The starting design is a helical minibinder of 85 residues, and its target is an acyl carrier protein from Bacteroidales.

Target sequence: MTREDIIAKVNSLLAEEFEIEESEFAPDANLKDTLQLDSINLVDLIALVQFNYKVTIPVEDLKKIQTFDNLYDYIFEHQAA

Starting design: SDDKIINQIAEIIGEMIEIVVEAAKDKDESEAEAIDKIKEKLSKIEDLIDQLEDEELKDEFRDLLLEIIPIFLKVAFEIFKEKNQ

The binder rests on the target through its second and third helices. Helix 2 supplies the polar contacts, a salt-bridging Lys39 and a hydrogen-bonding Glu46. Helix 3 lays Ile69, Pro70, Leu73 and Phe77 across a hydrophobic patch that includes the target's Leu42, Val43, Ile46 and Val59. All structures and binding changes here are computed predictions, not measurements. Each round mutates the baseline, the best design so far, and is compared with it.

## Round 1: Glu46Lys

The binder's Glu46, on helix 2, hydrogen bonds to the target's Ser39, including its backbone. With lysine there, the design is predicted to bind worse and has no reliable docked structure. Lysine cannot accept hydrogen bonds as a carboxylate does, which probably costs it this link.

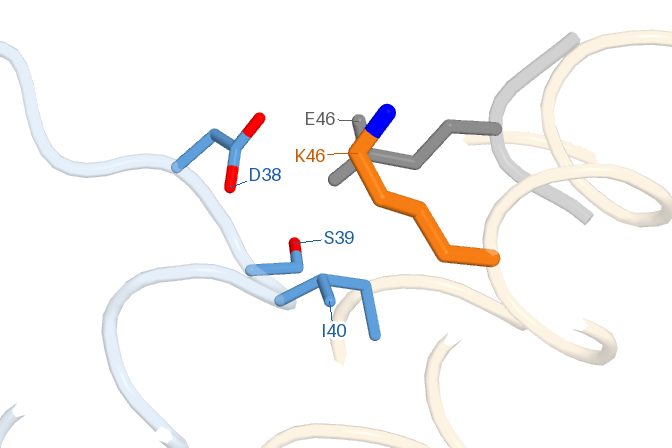
Glu46Lys beside the target's Asp38, Ser39 and Ile40, with the old side chain gray, the new one orange and target residues blue. The close-ups each come from a single predicted structure, whose polar contacts are dashed; the text counts only contacts that most of the models share.

## Round 2: Glu67Trp

Glu67, on binder helix 3, only grazes the target's Val59 and Lys63. The tryptophan variant scores level with the baseline and is not kept. The ring packs against both residues, but the binder's Phe77 loses contact with the target's Ile46, so the gain and loss may cancel.

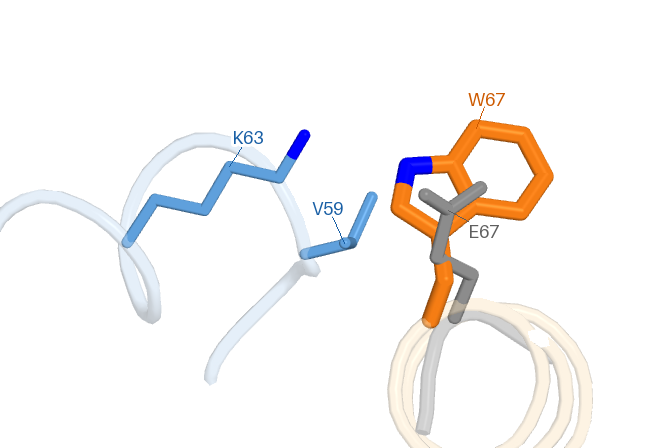
Glu67Trp with the target's Val59 and Lys63.

## Round 3: Ile35Met

Ile35, on binder helix 2, brushes the target's Val43 and Ala47. Methionine leaves predicted binding essentially unchanged, and the baseline stays. It touches the target's Val43 and Phe51 just as lightly, apparently trading one marginal contact for another.

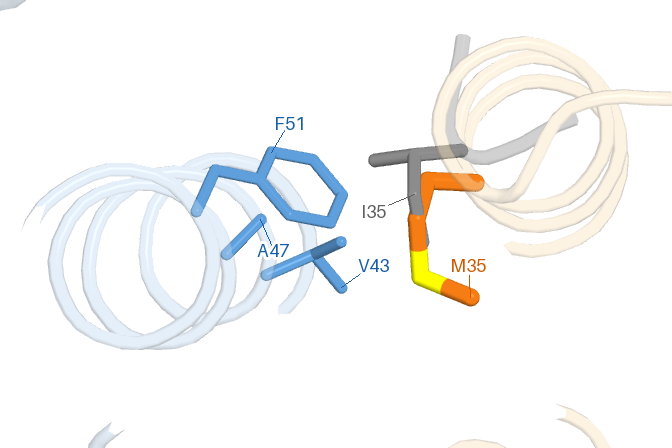
Ile35Met near the target's Val43, Ala47 and Phe51.

## Round 4: Leu42Val + Ser43Met + Phe77Asn

On binder helix 2, Leu42 packs against the target's Val43 and Ser43 skims its Ile40. On helix 3, Phe77 covers the target's Ile46, Ala47 and Gln50. The triple mutant scores below the baseline, and its placement is uncertain. Losing an aromatic ring from a largely nonpolar surface is a plausible cause, but the three effects cannot be separated.

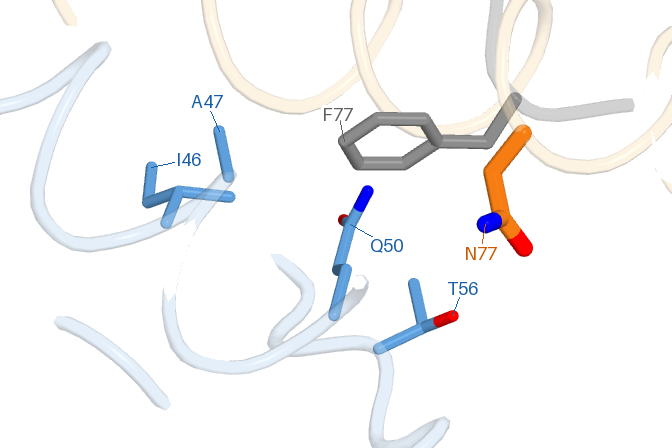
Phe77Asn with the target's Ile46, Ala47, Gln50 and Thr56.

## Round 5: Lys39Ser

The binder's Lys39, on helix 2, forms salt bridges with the target's Glu17 and Asp44 and packs along Ile40, Val43 and Asp44. The serine variant is predicted to bind far worse, with no dependable pose. Lysine offers a hydrocarbon stem for packing and a positive tip for the acids, and short, neutral serine presumably replaces neither.

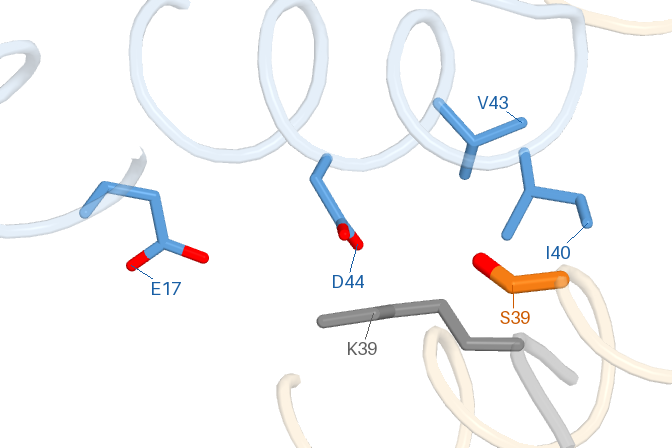
Lys39Ser with the target's Glu17, Ile40, Val43 and Asp44.

## Round 6: Phe77Leu

Here the binder's Phe77, lying over the target's Ile46, Ala47 and Gln50, changes alone. The result scores far below the baseline and cannot be placed with confidence. Since leucine is also hydrophobic, the site seems to need the breadth or flatness of the ring.

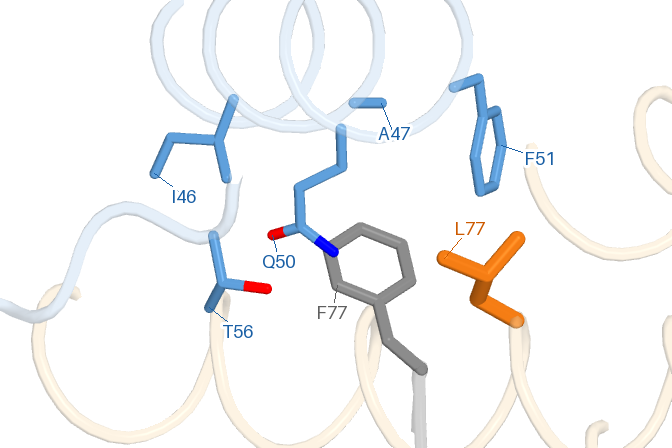
Phe77Leu with the target's Ile46, Ala47, Gln50, Phe51 and Thr56.

## Round 7: Glu46Leu

Leucine replaces the binder's Glu46, the hydrogen-bond partner of the target's Ser39. This design is predicted to bind worse, and its docking is unresolved. A nonpolar side chain of similar size evidently does not make up for the missing hydrogen bonds.

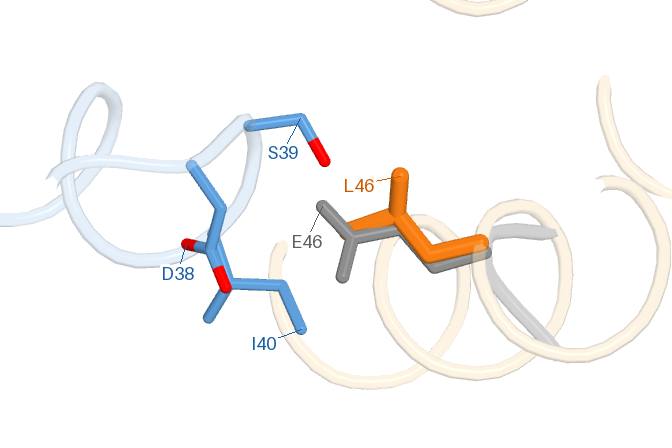
Glu46Leu, laid onto the earlier design's pose, with the target's Asp38, Ser39 and Ile40.

## Round 8: Glu46Ala

The same binder glutamate, bonded to the target's Ser39, is cut back to a methyl group. Alanine scores below the baseline and gives no trustworthy pose. It is too small to be a likely source of clashes, so the simplest reading of all three substitutions is that the carboxylate itself matters.

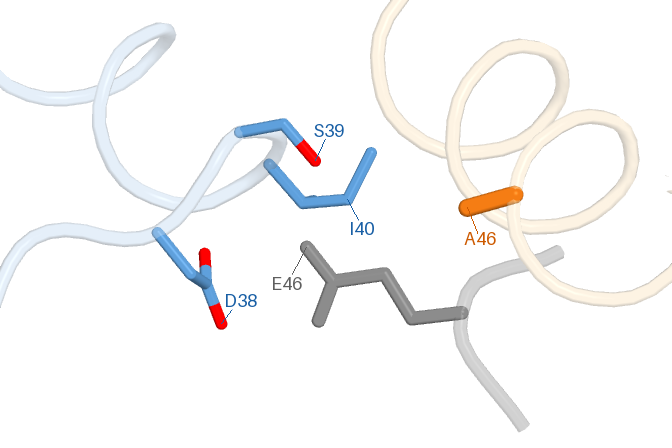
Glu46Ala with the target's Asp38, Ser39 and Ile40.

## Round 9: Lys39Val + Glu67Arg + Phe77Leu

These mutations replace the binder's Lys39, which pairs with the target's Glu17 and Asp44; Glu67, which skirts Val59 and Lys63; and Phe77, which covers Ile46, Ala47 and Gln50. Predicted binding is far worse, and no clear arrangement emerges. Phe77Leu alone caused a large drop, and valine cannot form salt bridges, so little can be learned about the arginine.

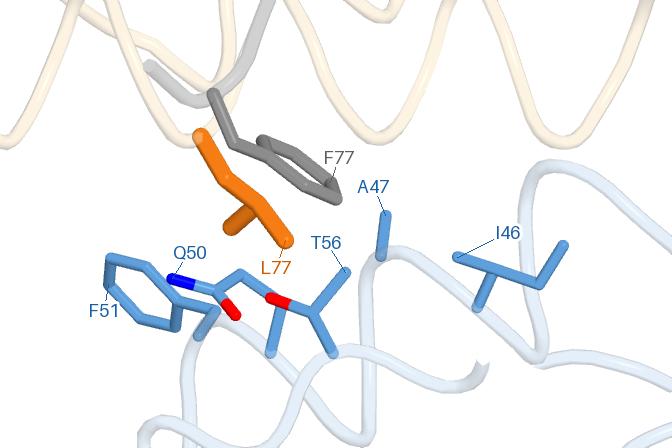
Phe77Leu, laid onto the earlier design's pose, with the target's Ile46, Ala47, Gln50, Phe51 and Thr56.

## Round 10: Leu66Trp

Leu66, on binder helix 3, makes only glancing contact with the target's Asp38, Ser39 and Leu42. The tryptophan variant scores above the baseline and takes its place.

Trp66 packs against all three and extends to the target's Lys32 and Leu37, probably filling space that leucine left open beside the loop holding Leu37 and Asp38. Elsewhere, the binder's Ile35 and Glu67 settle against the target's Phe51 and Val59 respectively, while its Pro70 loses the target's Ile46.

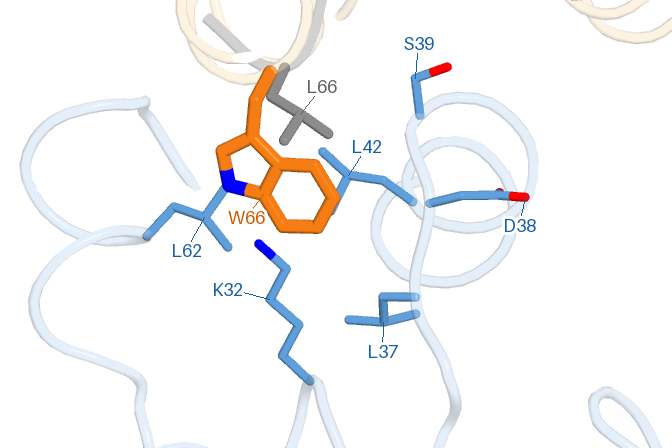
Leu66Trp with the target's Lys32, Leu37, Asp38, Ser39, Leu42 and Leu62.

## Round 11: Trp66Met

The binder's new Trp66 spans the target's Lys32, Leu37, Asp38, Ser39 and Leu42. With methionine, the design is predicted to bind about as well, and tryptophan is retained. Met66 keeps all these partners except Lys32, while the binder's Pro70 regains the target's Ile46 and its Glu67 lets go of Val59. Reach seems to count more than aromaticity here, since unbranched methionine can extend farther than leucine.

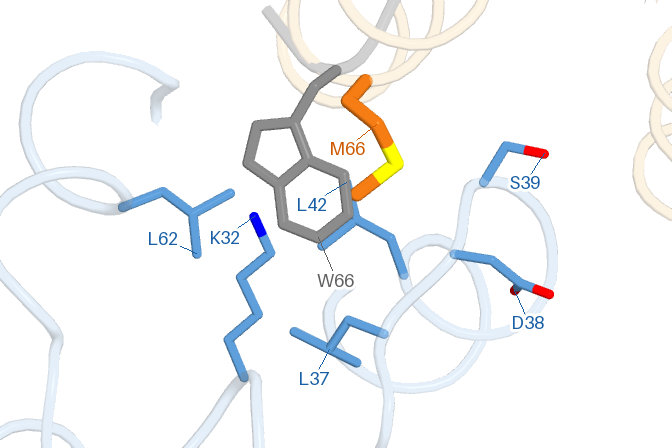
Trp66Met with the target's Lys32, Leu37, Asp38, Ser39, Leu42 and Leu62.

## Round 12: Pro70Phe

Pro70, on binder helix 3, nestles against the target's Val59 and Leu62. Phenylalanine sends the design far below the baseline in score and leaves its pose in doubt. The ring may be too bulky for so close an approach, and removing proline could also alter the shape of the helix.

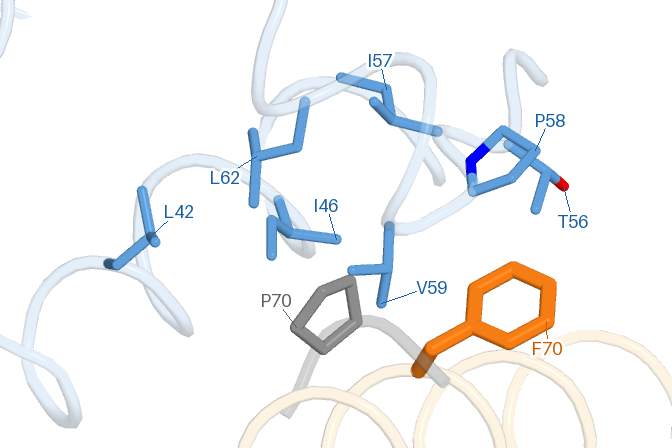
Pro70Phe with the target's Leu42, Ile46, Thr56, Ile57, Pro58, Val59 and Leu62.

## Round 13: Leu42Phe + Leu73Ala + Lys74Val

In this baseline, the binder's Leu42 lightly touches the target's Ser39, Ile40 and Val43. On helix 3, Leu73 packs against the target's Val43 and Ile46, and Lys74 against Thr56. The combination is predicted to bind far worse, without a settled pose. Alanine could leave a cavity over the hydrophobic patch, though either accompanying mutation might be responsible.

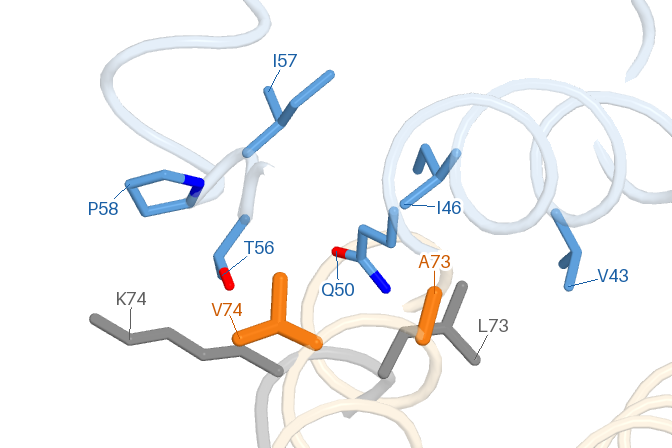
Leu73Ala and Lys74Val with the target's Val43, Ile46, Gln50, Thr56, Ile57 and Pro58.

## Round 14: Leu42Asn

The binder's Leu42, in faint contact with the target's Ser39, Ile40 and Val43, now changes alone. Asparagine scores far below the baseline and yields no credible placement. Such light contacts do not explain the size of the drop. Leucine may help hold the binder's helices together, or a polar amide may be costly to bury there.

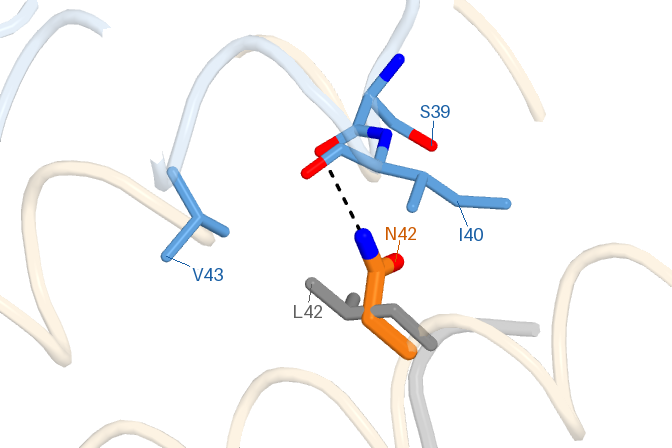
Leu42Asn with the target's Ser39, Ile40 and Val43.

## Round 15: Lys39Tyr + Trp66Glu + Pro70Phe

The binder's Lys39 pairs with the target's Asp44 and lies along Ile40 and Val43. Trp66 covers the target's Lys32, Leu37, Asp38, Ser39 and Leu42, and Pro70 meets Val59 and Leu62. With all three replaced, the design is predicted to bind far worse and is not reliably docked. Pro70Phe alone was very costly; losing a salt bridge and putting glutamate near the target's Asp38 may add to the penalty.

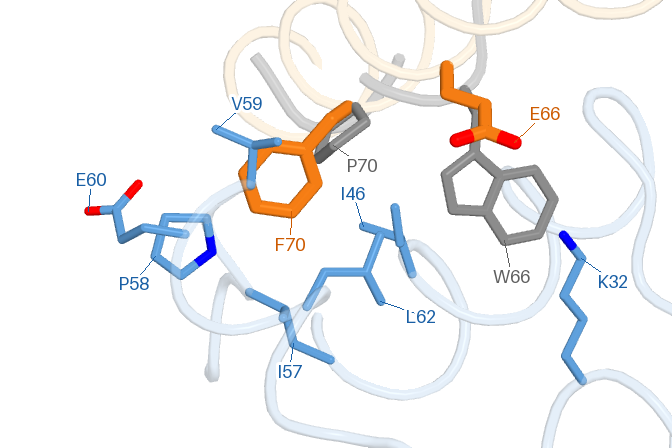
Trp66Glu and Pro70Phe, laid onto the earlier design's pose, with the target's Lys32, Ile46, Ile57, Pro58, Val59, Glu60 and Leu62.

## Round 16: Lys39Ile

Isoleucine replaces the binder's Lys39, which packs against the target's Ile40 and Val43 and forms a salt bridge with Asp44. It scores far below the baseline, with no convincing pose. Isoleucine supplies hydrocarbon yet fares poorly, as serine did, which suggests that lysine's charge and length are what this site needs.

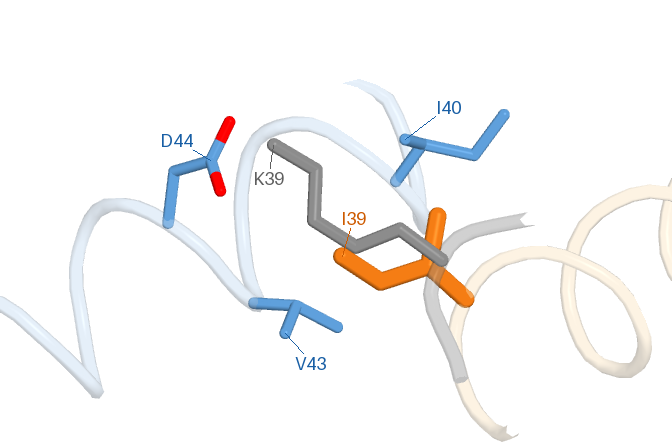
Lys39Ile with the target's Ile40, Val43 and Asp44.

## Round 17: Asp47Asn + Leu65Ala + Ile69Val

Asp47, on binder helix 2, has no lasting contact with the target. On helix 3, Leu65 packs against the target's Ser39, and Ile69 against Ser39 and Leu42. This variant is predicted to bind far better and becomes the baseline.

Asn47 still makes no steady contact, and Ala65 only brushes the target's Ser39, but Val69 keeps both partners and adds Val43. The binder's Leu42 now packs on the target's Ser39, its Glu46 on Ile40, and its Trp66 on Leu62. Smaller side chains may let the helices seat more closely, and dropping a negative charge may ease repulsion from this acidic target. None of the three was tested alone, so the gain belongs to the set.

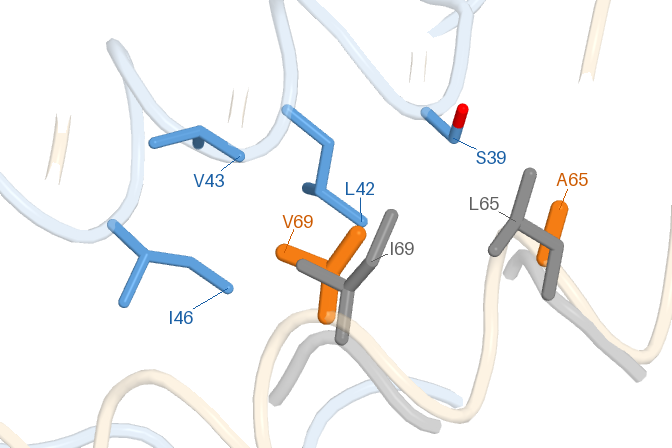
Ile69Val and Leu65Ala with the target's Ser39, Leu42, Val43 and Ile46.

## What the target wants

The best design carries Asp47Asn + Leu65Ala + Leu66Trp + Ile69Val. It is predicted to bind far better than the starting design, with a confidently modelled interface.

Final design: SDDKIINQIAEIIGEMIEIVVEAAKDKDESEAEAIDKIKEKLSKIENLIDQLEDEELKDEFRDLAWEIVPIFLKVAFEIFKEKNQ

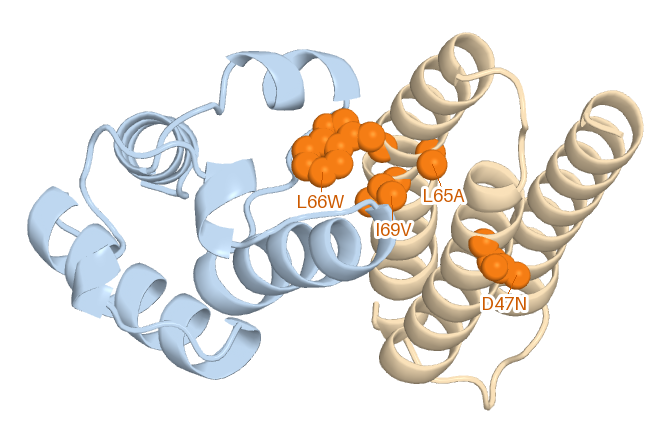
The final complex, with the target pale blue, the binder pale orange and side chains that differ from the start as orange spheres.

On binder helix 2, the predictions favor lysine at 39 to pair with the target's Asp44, glutamate at 46 to hydrogen bond with its Ser39, and leucine at 42 between them.

On helix 3, they favor a long, largely nonpolar side chain at 66, tryptophan or methionine, reaching the target's Leu37 and Asp38. Compact Pro70 suits the surface formed by the target's Ile46, Pro58, Val59 and Leu62, while aromatic Phe77 covers its Ile46, Gln50, Phe51 and Thr56. The binder's Val69 and Leu73 complete the hydrophobic center, though neither was tested alone. Smaller residues at 65 and 69 are favored together with neutral Asn47.

The predictions argue against removing the charge at binder position 39 or the carboxylate at 46, making 42 polar, putting a bulky ring at 70, or giving up the ring at 77. The single changes tried at 35 and 67 make little difference, so added contact helps only in some places.